# Computed Interface Changes in a Nanobody Against RecX

## The target and its site

The target was the regulatory protein RecX from Vibrionaceae, shown here as a sequence that may be only one domain of it. RecX proteins are best known as modulators of the recombinase RecA.

Target sequence: MIVRGILTPLIRWPLLLCHYKQELRQKGLDTLLIEQAIEDLDVDWFEICQQAKEKKFSDSLPVDAKEKAKMIRYLQYRGHSMAVIMEILTS

The binder was a nanobody, a single antibody domain that meets its target through three loops, CDR1, CDR2 and CDR3. Residues are numbered sequentially along each chain as shown.

Starting binder sequence: EVQLQASGGGLVQAGGSLRLSCAASGRTRAGLSRAWFRQAPGKEREFVTAIRRHNGRTSYTDSVKGRFTISRDNAKNTVYLEMNSLKPEDTAVYYCATIRSYLLDYTYEVSDAEYWGQGTQVTVSS

Modelled complex:
């Protein structure tokens, strides 16, 4: 509920969310409220990662290890967890 | 580009059952989350149920919980809606749609849908 308009674009790019939390912490604000607000949204992190992968690459699974590694590096760069990335790229 | 084909509608007596199918085709979007919406005469199209492409999580509008069940067959890229204990109030055109929302356990709005199938009529007589 709190700051939904601010959180919605940030959850689509987890690296930017991390930066936003650091900025608030530098201003002396407790980031626990942000973390709780994200949890209250009940975000499907698999879907967010899937949409990022589809936008950058395609719907298709990687055809070989080289392509898979490229996709992993990109999705890690955006801040997605390895557990989510591997689920997206194997199924 | 995704194409959705809904089928299985018909006329049934109150208390009866129907099974709707929604087959998806398209090169790039197979396996997207799917939802059923319905539109009764003189009313706005409303959310009924959805199933998420990741982990198969489901959600239902309150009025159908316990009576309707959504399921999927990934090999056929098809989603099913089992409708049991049907009531005259369930009479509507039922639409299948794809959903790209990233929120779990949420009822969805018409604006959350990306691609729509043609409707299939369900009529429940008393």
């Amino acid at each position: 509920m709190i700051v939904r308009g601010i959180l919605t674009p940030l959850i689509r790019w987890p690296l930017l969310l991390c930066h936003y939390k650091q900025e608030l912490r530098q201003k002396g604000l407790d980031t626990l409220l942000i973390e709780q607000a994200i949890e209250d949204l009940d975000v499907d992190w698999f879907e967010i990662c899937q949409q990022a992968k589809e936008k950058k690459f395609s719907d298709s699974l990687p055809v070989d290890a080289k392509e898979k590694a490229k996709m992993i590096r990109y999705l890690q760069y955006r801040g997605h967890s390895m557990a989510v990335i591997m689920e997206i790229l194997t199924s | 580009e995704v194409q959705l084909q809904a089928s299985g509608g018909g006329l049934v007596q109150a208390g009866g059952s129907l099974r709707l199918s929604c087959a998806a085709s398209g090169r790039t979007r197979a396996g997207l989350s799917r939802a059923w919406f319905r539109q009764a005469p003189g009313k706005e199209r409303e959310f009924v149920t959805a199933i998420r492409r990741h982990n198969g999580r489901t959600s239902y509008t309150d009025s159908v919980k316990g009576r309707f069940t959504i399921s999927r067959d990934n090999a056929k890229n098809t989603v099913y809606l089992e409708m049991n204990s049907l009531k005259p109030e369930d009479t509507a055109v039922y639409y299948c749609a794809t959903i790209r929302s990233y929120l779990l356990d949420y009822t969805y709005e018409v604006s959350d849908a990306e691609y729509w199938g043609q409707g299939t009529q369900v009529t429940v007589s008393s």

Every structure and every binding outcome below came from a structure prediction model; none was measured.

The site combined two kinds of surface. One was acidic, with the target's Asp42 and Asp44 in a loop, Glu47 and Glu54 along a helix, and Asp59 in a further loop. The other was greasy, formed by the target's Ile11, Leu41, Val43, Phe46 and Ile48. In the starting model, binder Arg52 and Arg53 in CDR2 and Arg100 in CDR3 paired with acids, while binder Tyr102 and Leu103 in CDR3 covered much of the greasy part. Each round below changed the best design so far.

## The greasy patch and the edge near Asp59

The first round made one replacement in CDR3, Leu103→Phe. The leucine had packed against the target's Leu41 and Val43. Flag on Leu103→Phe: possible affinity gain, by prediction. Phe103 kept both contacts and added the target's Arg4 and Ile11, while neighbouring binder Asp105 formed a salt bridge with Arg4. The larger aromatic ring probably covered more of the greasy surface. Phe103 was carried forward.

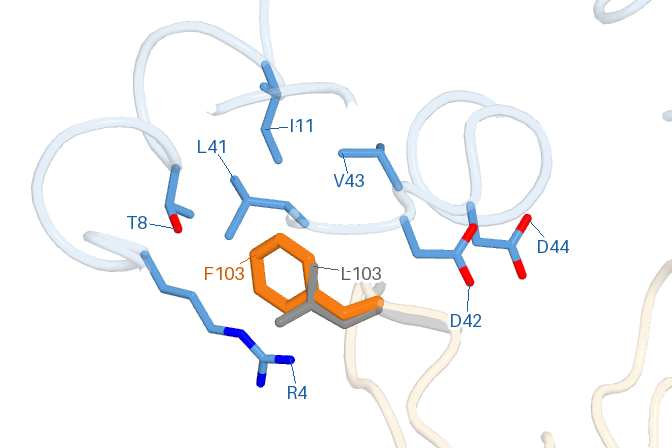
Leu103→Phe, with the old side chain in gray, the new one in orange, and target residues including Arg4, Ile11, Leu41 and Val43 in blue. Dashes in these pictures mark polar contacts in a single prediction; only those that persist from model to model count as bonds in the text.

The second round paired Arg29→Tyr in CDR1 with Tyr102→Val in CDR3. Arg29 had made only slight contact with the target's Asp59. Tyr102 had lain against Thr8, Arg12, Ile48 and Gln51 of the target, with hydrogen bonds to Arg12 and Gln51. Think of the pair as a predicted upgrade to binding. Tyr29 now packed on the target's Asp59 and Ser60. Val102 gave up the tyrosine's hydrogen bonds but kept the backbone pairing with Asp44 and packed on Glu47 and Ile48. A compact greasy side chain may suit Ile48, though the two effects cannot be separated. Both replacements were kept.

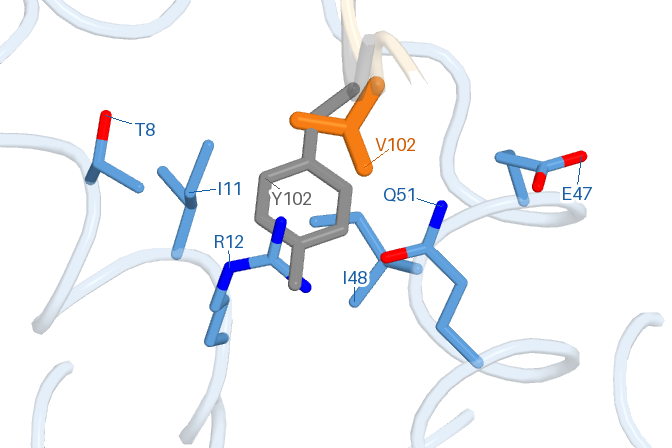
Tyr102→Val, shown with the target's Thr8, Ile11, Arg12, Glu47, Ile48 and Gln51.

The third round made four replacements: Tyr29→Leu in CDR1, Arg53→Trp in CDR2, and Asp105→Ile and Tyr106→Gly in CDR3. Tyr29 had packed on the target's Asp59 and Ser60, Arg53 had bridged Glu47 and Glu54, and Asp105 had paired with Arg4; Tyr106 had no steady target contact. From what the model says, the set likely diminishes binding, and by a large margin. The binder shifted on the target. Leu29 and Trp53 held no steady contact, Ile105 only grazed Asp42, and binder His54 lost its bonds to Glu47 and Gln50. Exchanging charged side chains for greasy ones probably cost the pairings with Glu47, Glu54 and Arg4, but no single replacement can be blamed. The best design so far stood.

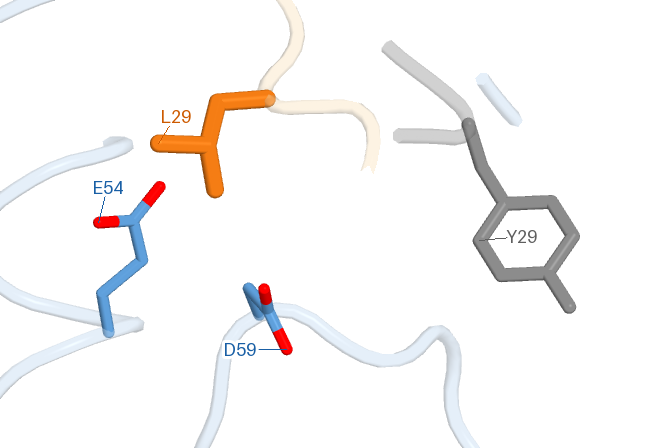
Tyr29→Leu near the target's Glu54 and Asp59, with the old binder laid onto the new pose.

## The helix face, Ser91 and the Asp42–Asp44 loop

The fourth round combined Tyr29→Phe and Ala30→Ser in CDR1, His54→Trp in CDR2 and Leu104→Tyr in CDR3. Tyr29 had packed on the target's Asp59 and Ser60, and Ala30 had made slight contact with Gln50. His54 had packed on Phe46, Glu47 and Gln50, with hydrogen bonds to the last two. Leu104 had packed on Asp42 and Asp44 and paired with Asp42 through its backbone. Flag on this set: possible affinity gain, as modelled. Trp54 kept the packing and reached the target's Glu87 and Ile88. Tyr104 added Val43 and a hydrogen bond to Asp44. Ser30 bonded to the backbone of Ser91, while Phe29 only grazed Asp59. Broader aromatic contact plus new polar bonds probably outweighed the loss of the Arg53–Glu47 salt bridge, though credit belongs to the set. All four were carried forward.

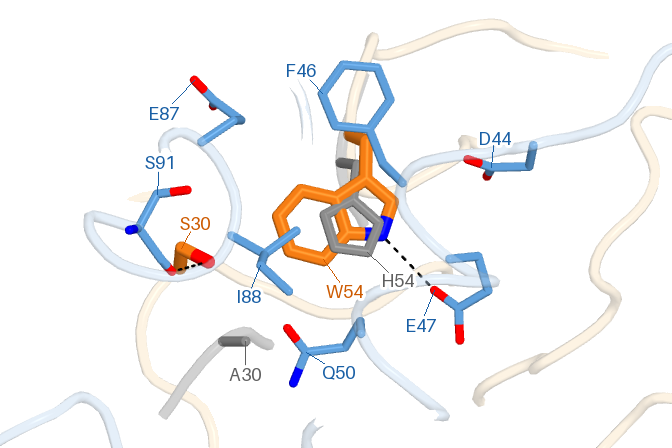
His54→Trp and Ala30→Ser, shown with the target's Asp44, Phe46, Glu47, Gln50, Glu87, Ile88 and Ser91.

The fifth round replaced Arg53→Ser in CDR2 and Arg100→Phe, Phe103→Leu and Tyr104→Leu in CDR3. Arg53 had by now bonded to the backbone of the target's Ser91. Arg100 bridged Glu47 and Glu54 and used its own backbone to bond Gln51. Phe103 packed on Arg4, Ile11, Leu41 and Val43, and Tyr104 covered the Asp42–Asp44 loop. Think of the set as a large predicted downgrade to binding. The model could not place the binder with confidence, so there are no new contacts to interpret. Losing two positive charges against an acidic surface is a plausible contributor. None was kept.

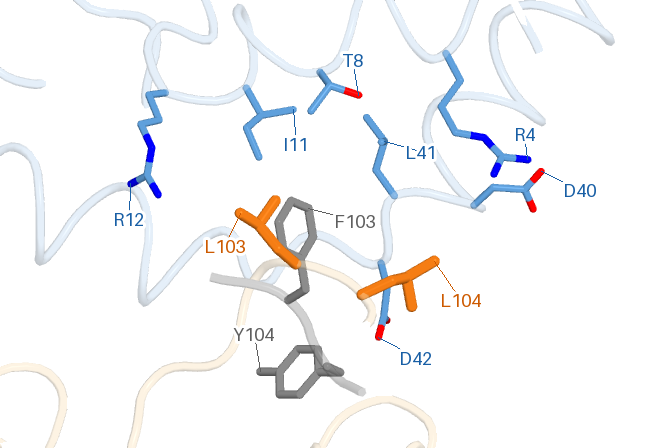
Phe103→Leu and Tyr104→Leu, shown with the target's Arg4, Thr8, Ile11, Arg12, Asp40, Leu41 and Asp42.

The sixth round tested Phe29→Val alone, in CDR1, where the phenylalanine had only brushed the target's Asp59. From what the model says, Phe29→Val likely has no effect on binding. Val29 made no steady contact, and binder Arg27 stopped packing on Asp59. The old side chain probably had little contact to lose. Phe29 remained.

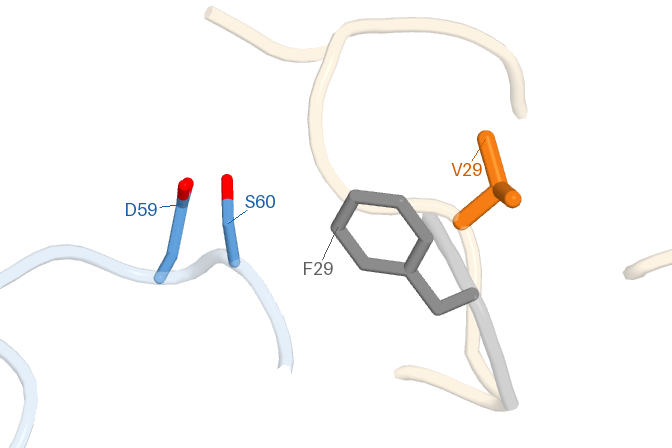
Phe29→Val, shown with the target's Asp59 and Ser60.

The seventh round shortened two side chains, Ser30→Ala in CDR1 and Val102→Ala in CDR3. Ser30 had bonded to the backbone of the target's Ser91 and packed on it; Val102 had packed on Glu47 and Ile48. Flag on the pair: possible affinity loss, by prediction. Ala30 lost its contacts, and Ala102 kept the backbone pairing with Asp44 but touched only Ile48. Less polar and greasy contact is a reasonable explanation, with the shares unresolved. Neither change was kept.

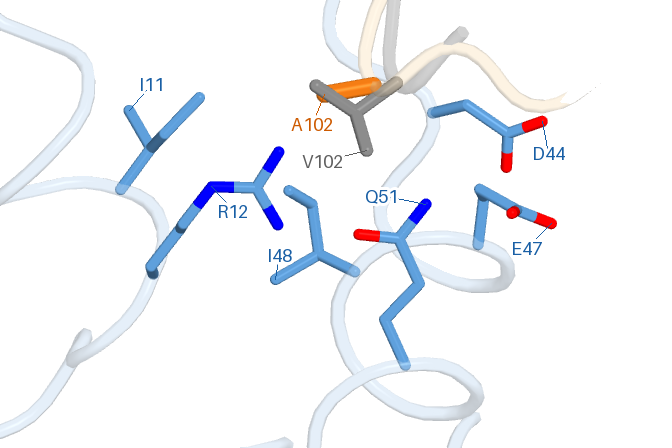
Val102→Ala, shown with the target's Ile11, Arg12, Asp44, Glu47, Ile48 and Gln51.

The eighth round tested Tyr104→Ser alone in CDR3. Tyr104 had packed on the target's Asp42, Val43 and Asp44, with a hydrogen bond to Asp44 and backbone pairing with Asp42. Think of Tyr104→Ser as a large predicted downgrade to binding. Ser104 kept the backbone pairing but packed only on Asp42, and salt bridges from binder Arg27 to Asp59 and from binder Asp105 to Arg4 disappeared. Serine was probably too small to replace the tyrosine's contacts. Tyr104 stayed.

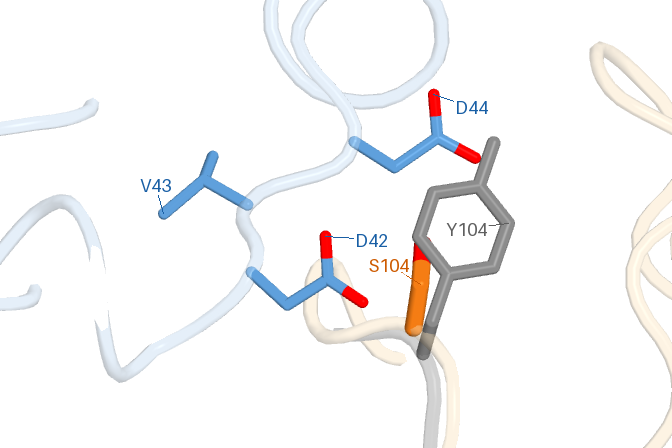
Tyr104→Ser, shown with the target's Asp42, Val43 and Asp44.

The ninth round tried Tyr104→Gly, again alone and against the same tyrosine contacts along the loop. From what the model says, Tyr104→Gly likely diminishes binding, and strongly. The pose shifted: Gly104 paired through its backbone with the target's Leu41 and Asp42, and binder Arg52 moved its salt bridge from Asp44 to Asp42. With no side chain, glycine could not supply the lost packing, the likeliest reason. Tyr104 was retained.

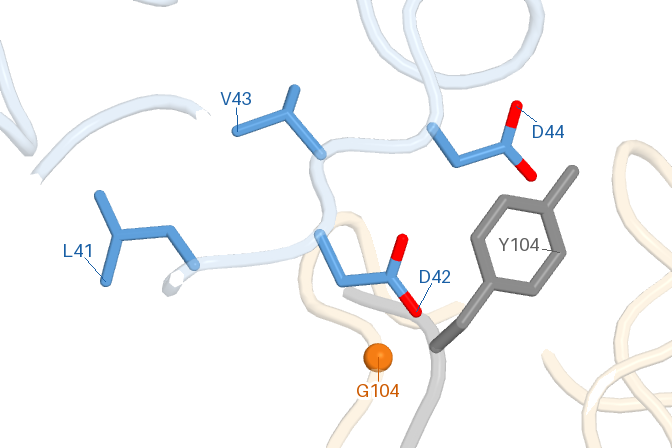
Tyr104→Gly, shown with the target's Leu41, Asp42, Val43 and Asp44.

## The Glu47–Glu54 helix and the Arg4 side

The tenth round returned to CDR3 with Arg100→Phe and Phe103→Leu. Arg100 had bridged the target's Glu47 and Glu54, and Phe103 had packed on Arg4, Ile11, Leu41 and Val43. Flag on the pair: possible affinity loss, as modelled. Phe100 only grazed Gln51, and Leu103 retained just Leu41 and Val43. The loss of charge pairing and of aromatic coverage both fit, but the round does not separate them. The earlier residues stayed.

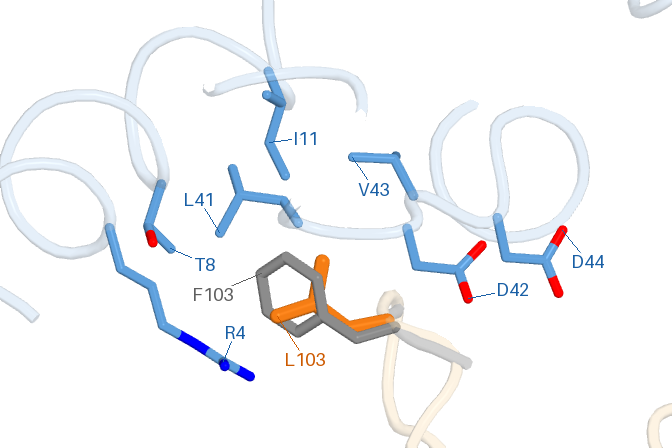
Phe103→Leu, shown with the target's Arg4, Thr8, Ile11, Leu41, Asp42, Val43 and Asp44.

The eleventh round combined Phe29→Gln in CDR1, Arg53→Tyr in CDR2, and Val102→Ile and Phe103→Gln in CDR3. Phe29 had brushed the target's Asp59, Arg53 had bonded to the backbone of Ser91, Val102 had packed on Glu47 and Ile48, and Phe103 had covered the greasy patch. Think of the set as a neutral one for predicted binding. In a shifted pose, Gln29 bonded to the target's Lys53 and Glu54, Tyr53 bonded to Glu87, and Ile102 packed on Arg12 and Ile48. Gln103 kept only a bond to the backbone of Leu41. New polar contacts may have offset the lost greasy ones. The set was not adopted.

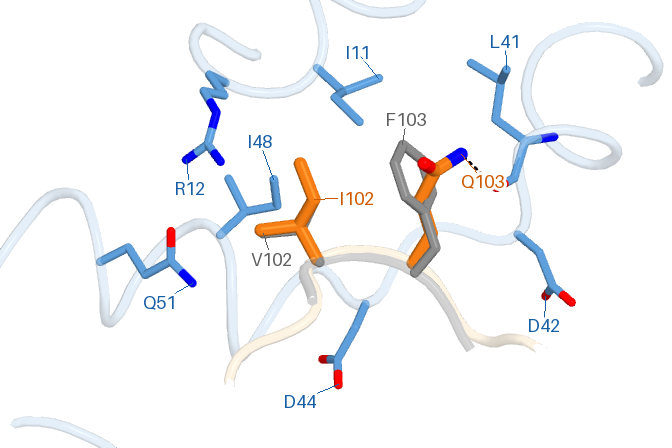
Val102→Ile and Phe103→Gln, shown with the target's Ile11, Arg12, Leu41, Asp42, Asp44, Ile48 and Gln51.

The twelfth round made Arg27→His and Ser30→Tyr in CDR1, with Arg100→Tyr and Tyr104→Leu in CDR3. Arg27 had bridged the target's Asp59, Ser30 had held Ser91, Arg100 had paired with Glu47 and Glu54, and Tyr104 had lined the Asp42–Asp44 loop. From what the model says, the set likely diminishes binding. His27 only grazed Asp59 and Ser60, Tyr30 had no steady contact, Tyr100 packed on Gln51, and Leu104 lost Val43 and the bond to Asp44. Binder Arg53 picked up salt bridges with Glu47 and Glu54, which probably did not make up for the other losses. Nothing was carried forward.

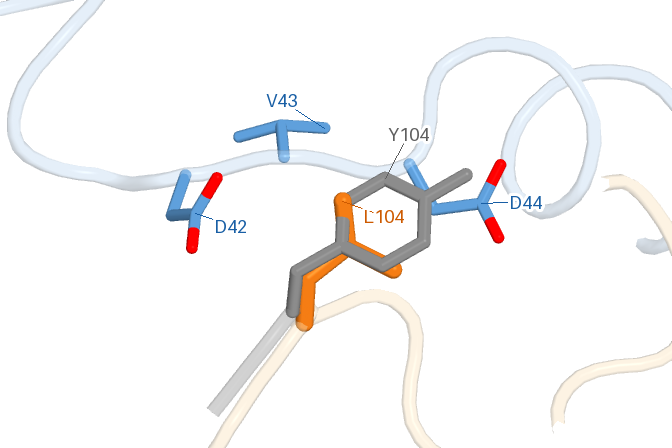
Tyr104→Leu, shown with the target's Asp42, Val43 and Asp44.

## The acidic stretch

The thirteenth round paired Ser30→Asp in CDR1 with Tyr104→Arg in CDR3. Ser30 had held the target's Ser91, and Tyr104 had packed along the loop and bonded to Asp44. Flag on the pair: possible affinity loss, by prediction. Asp30 made no steady contact. Arg104 gained a salt bridge with Asp42 and a bond to the backbone of Val43, yet lost the tyrosine's bond to Asp44. The new charge pairing apparently did not compensate for what went missing. Both old residues stayed.

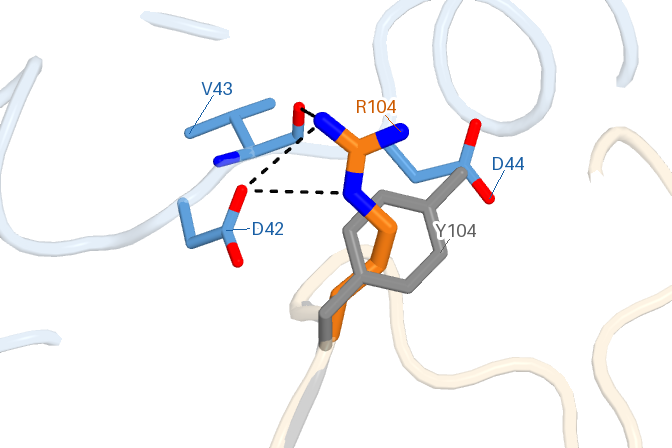
Tyr104→Arg, shown with the target's Asp42, Val43 and Asp44.

The fourteenth round replaced Arg52→Asn and Arg57→Tyr in CDR2, and Arg100→Thr and Tyr104→Arg in CDR3. Arg52 had bridged the target's Asp44, Arg57 had bridged Asp42, Arg100 had paired with Glu47 and Glu54, and Tyr104 had covered the loop. Think of the set as a large predicted downgrade to binding. The binder's placement was too uncertain to read contacts. Removing three arginines that faced acids is a likely cause, though not one that can be divided among them. The best design so far was unchanged.

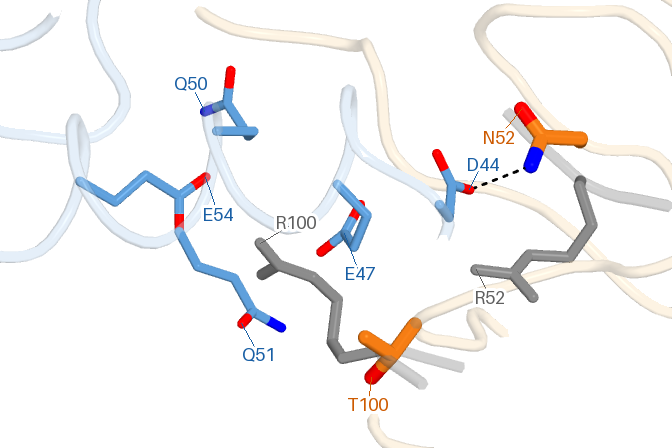
Arg100→Thr and Arg52→Asn, shown with the target's Asp44, Glu47, Gln50, Gln51 and Glu54.

The fifteenth round made Phe29→Trp in CDR1 and Arg100→Asn in CDR3. Phe29 had brushed the target's Asp59, while Arg100 had paired with Glu47 and Glu54 and bonded to Gln51 through its backbone. From what the model says, the pair likely has no effect on binding. Trp29 packed on Asp59, and Asn100 kept the backbone bond but lost both salt bridges. The added packing may have balanced the lost charge pairing. Neither replacement was adopted.

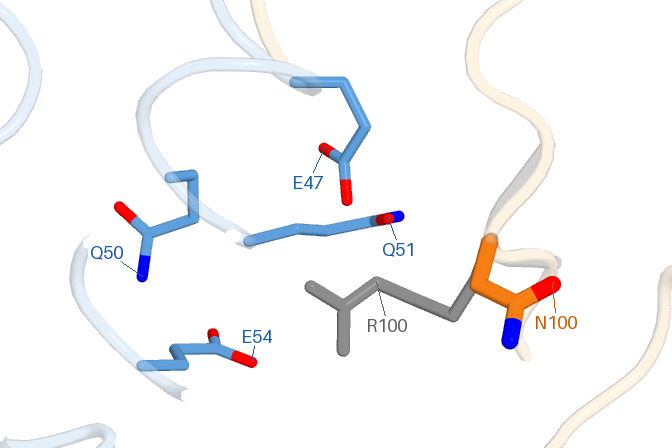
Arg100→Asn, shown with the target's Glu47, Gln50, Gln51 and Glu54.

The sixteenth round tested Arg52→Gly alone in CDR2, where the arginine had formed a salt bridge with the target's Asp44. Flag on Arg52→Gly: possible large affinity loss, as modelled. No placement was reliable enough to show what replaced the salt bridge. Glycine carries no charge to answer Asp44, which probably matters here. Arg52 was kept.

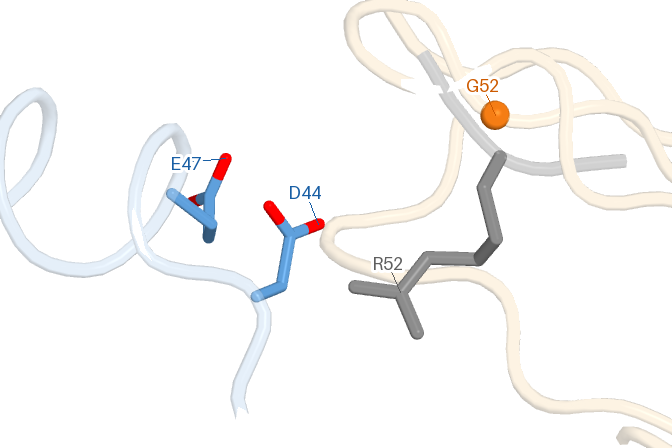
Arg52→Gly, shown with the target's Asp44 and Glu47.

## The final interface

The best design overall was the one reached in the fourth round, carrying Phe29, Ser30, Trp54, Val102, Phe103 and Tyr104. It was predicted to bind far better than the starting nanobody, in a confidently modelled pose.

Final binder sequence: EVQLQASGGGLVQAGGSLRLSCAASGRTFSGLSRAWFRQAPGKEREFVTAIRRWNGRTSYTDSVKGRFTISRDNAKNTVYLEMNSLKPEDTAVYYCATIRSVFYDYTYEVSDAEYWGQGTQVTVSS

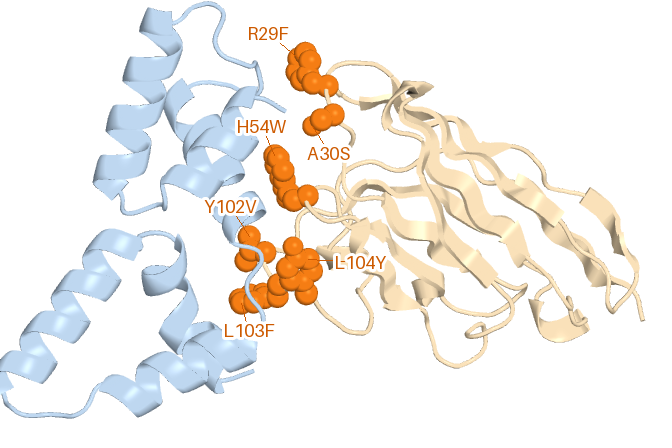
The whole final complex, with the target in pale blue, the binder in pale orange, and side chains that differ from the start as orange spheres.

## What this target wants from a binder

The predictions favor a binder that answers the acids with positive charge and covers the greasy patch between them. Arg52, opposite the target's Asp44, has the clearest support, because its removal alone was predicted to be severely harmful. Arg57 opposite Asp42 and Arg27 opposite Asp59 fit the same logic, but were changed only in company. Arg100 is less certain: most sets that removed it fared worse, yet asparagine, alongside Trp29, was predicted to be neutral.

Position 104 favors tyrosine, which combines packing along Asp42, Val43 and Asp44 with a hydrogen bond. Serine and glycine alone were predicted to be much worse, and sets containing leucine or arginine also lost ground. At 103, phenylalanine improved on leucine when tested alone, though a set containing glutamine held even. Position 102 appears to suit a compact greasy residue such as valine; isoleucine was tolerated in a mixed set, and alanine appeared in a weaker pair.

Trp54 spans the helix face near Phe46 and Ile88, and Ser30 reaches Ser91, but both arrived in a group and their separate worth is unknown. Position 29 seems permissive. The predictions advise against trimming Tyr104, removing Arg52, or stripping several arginines at once.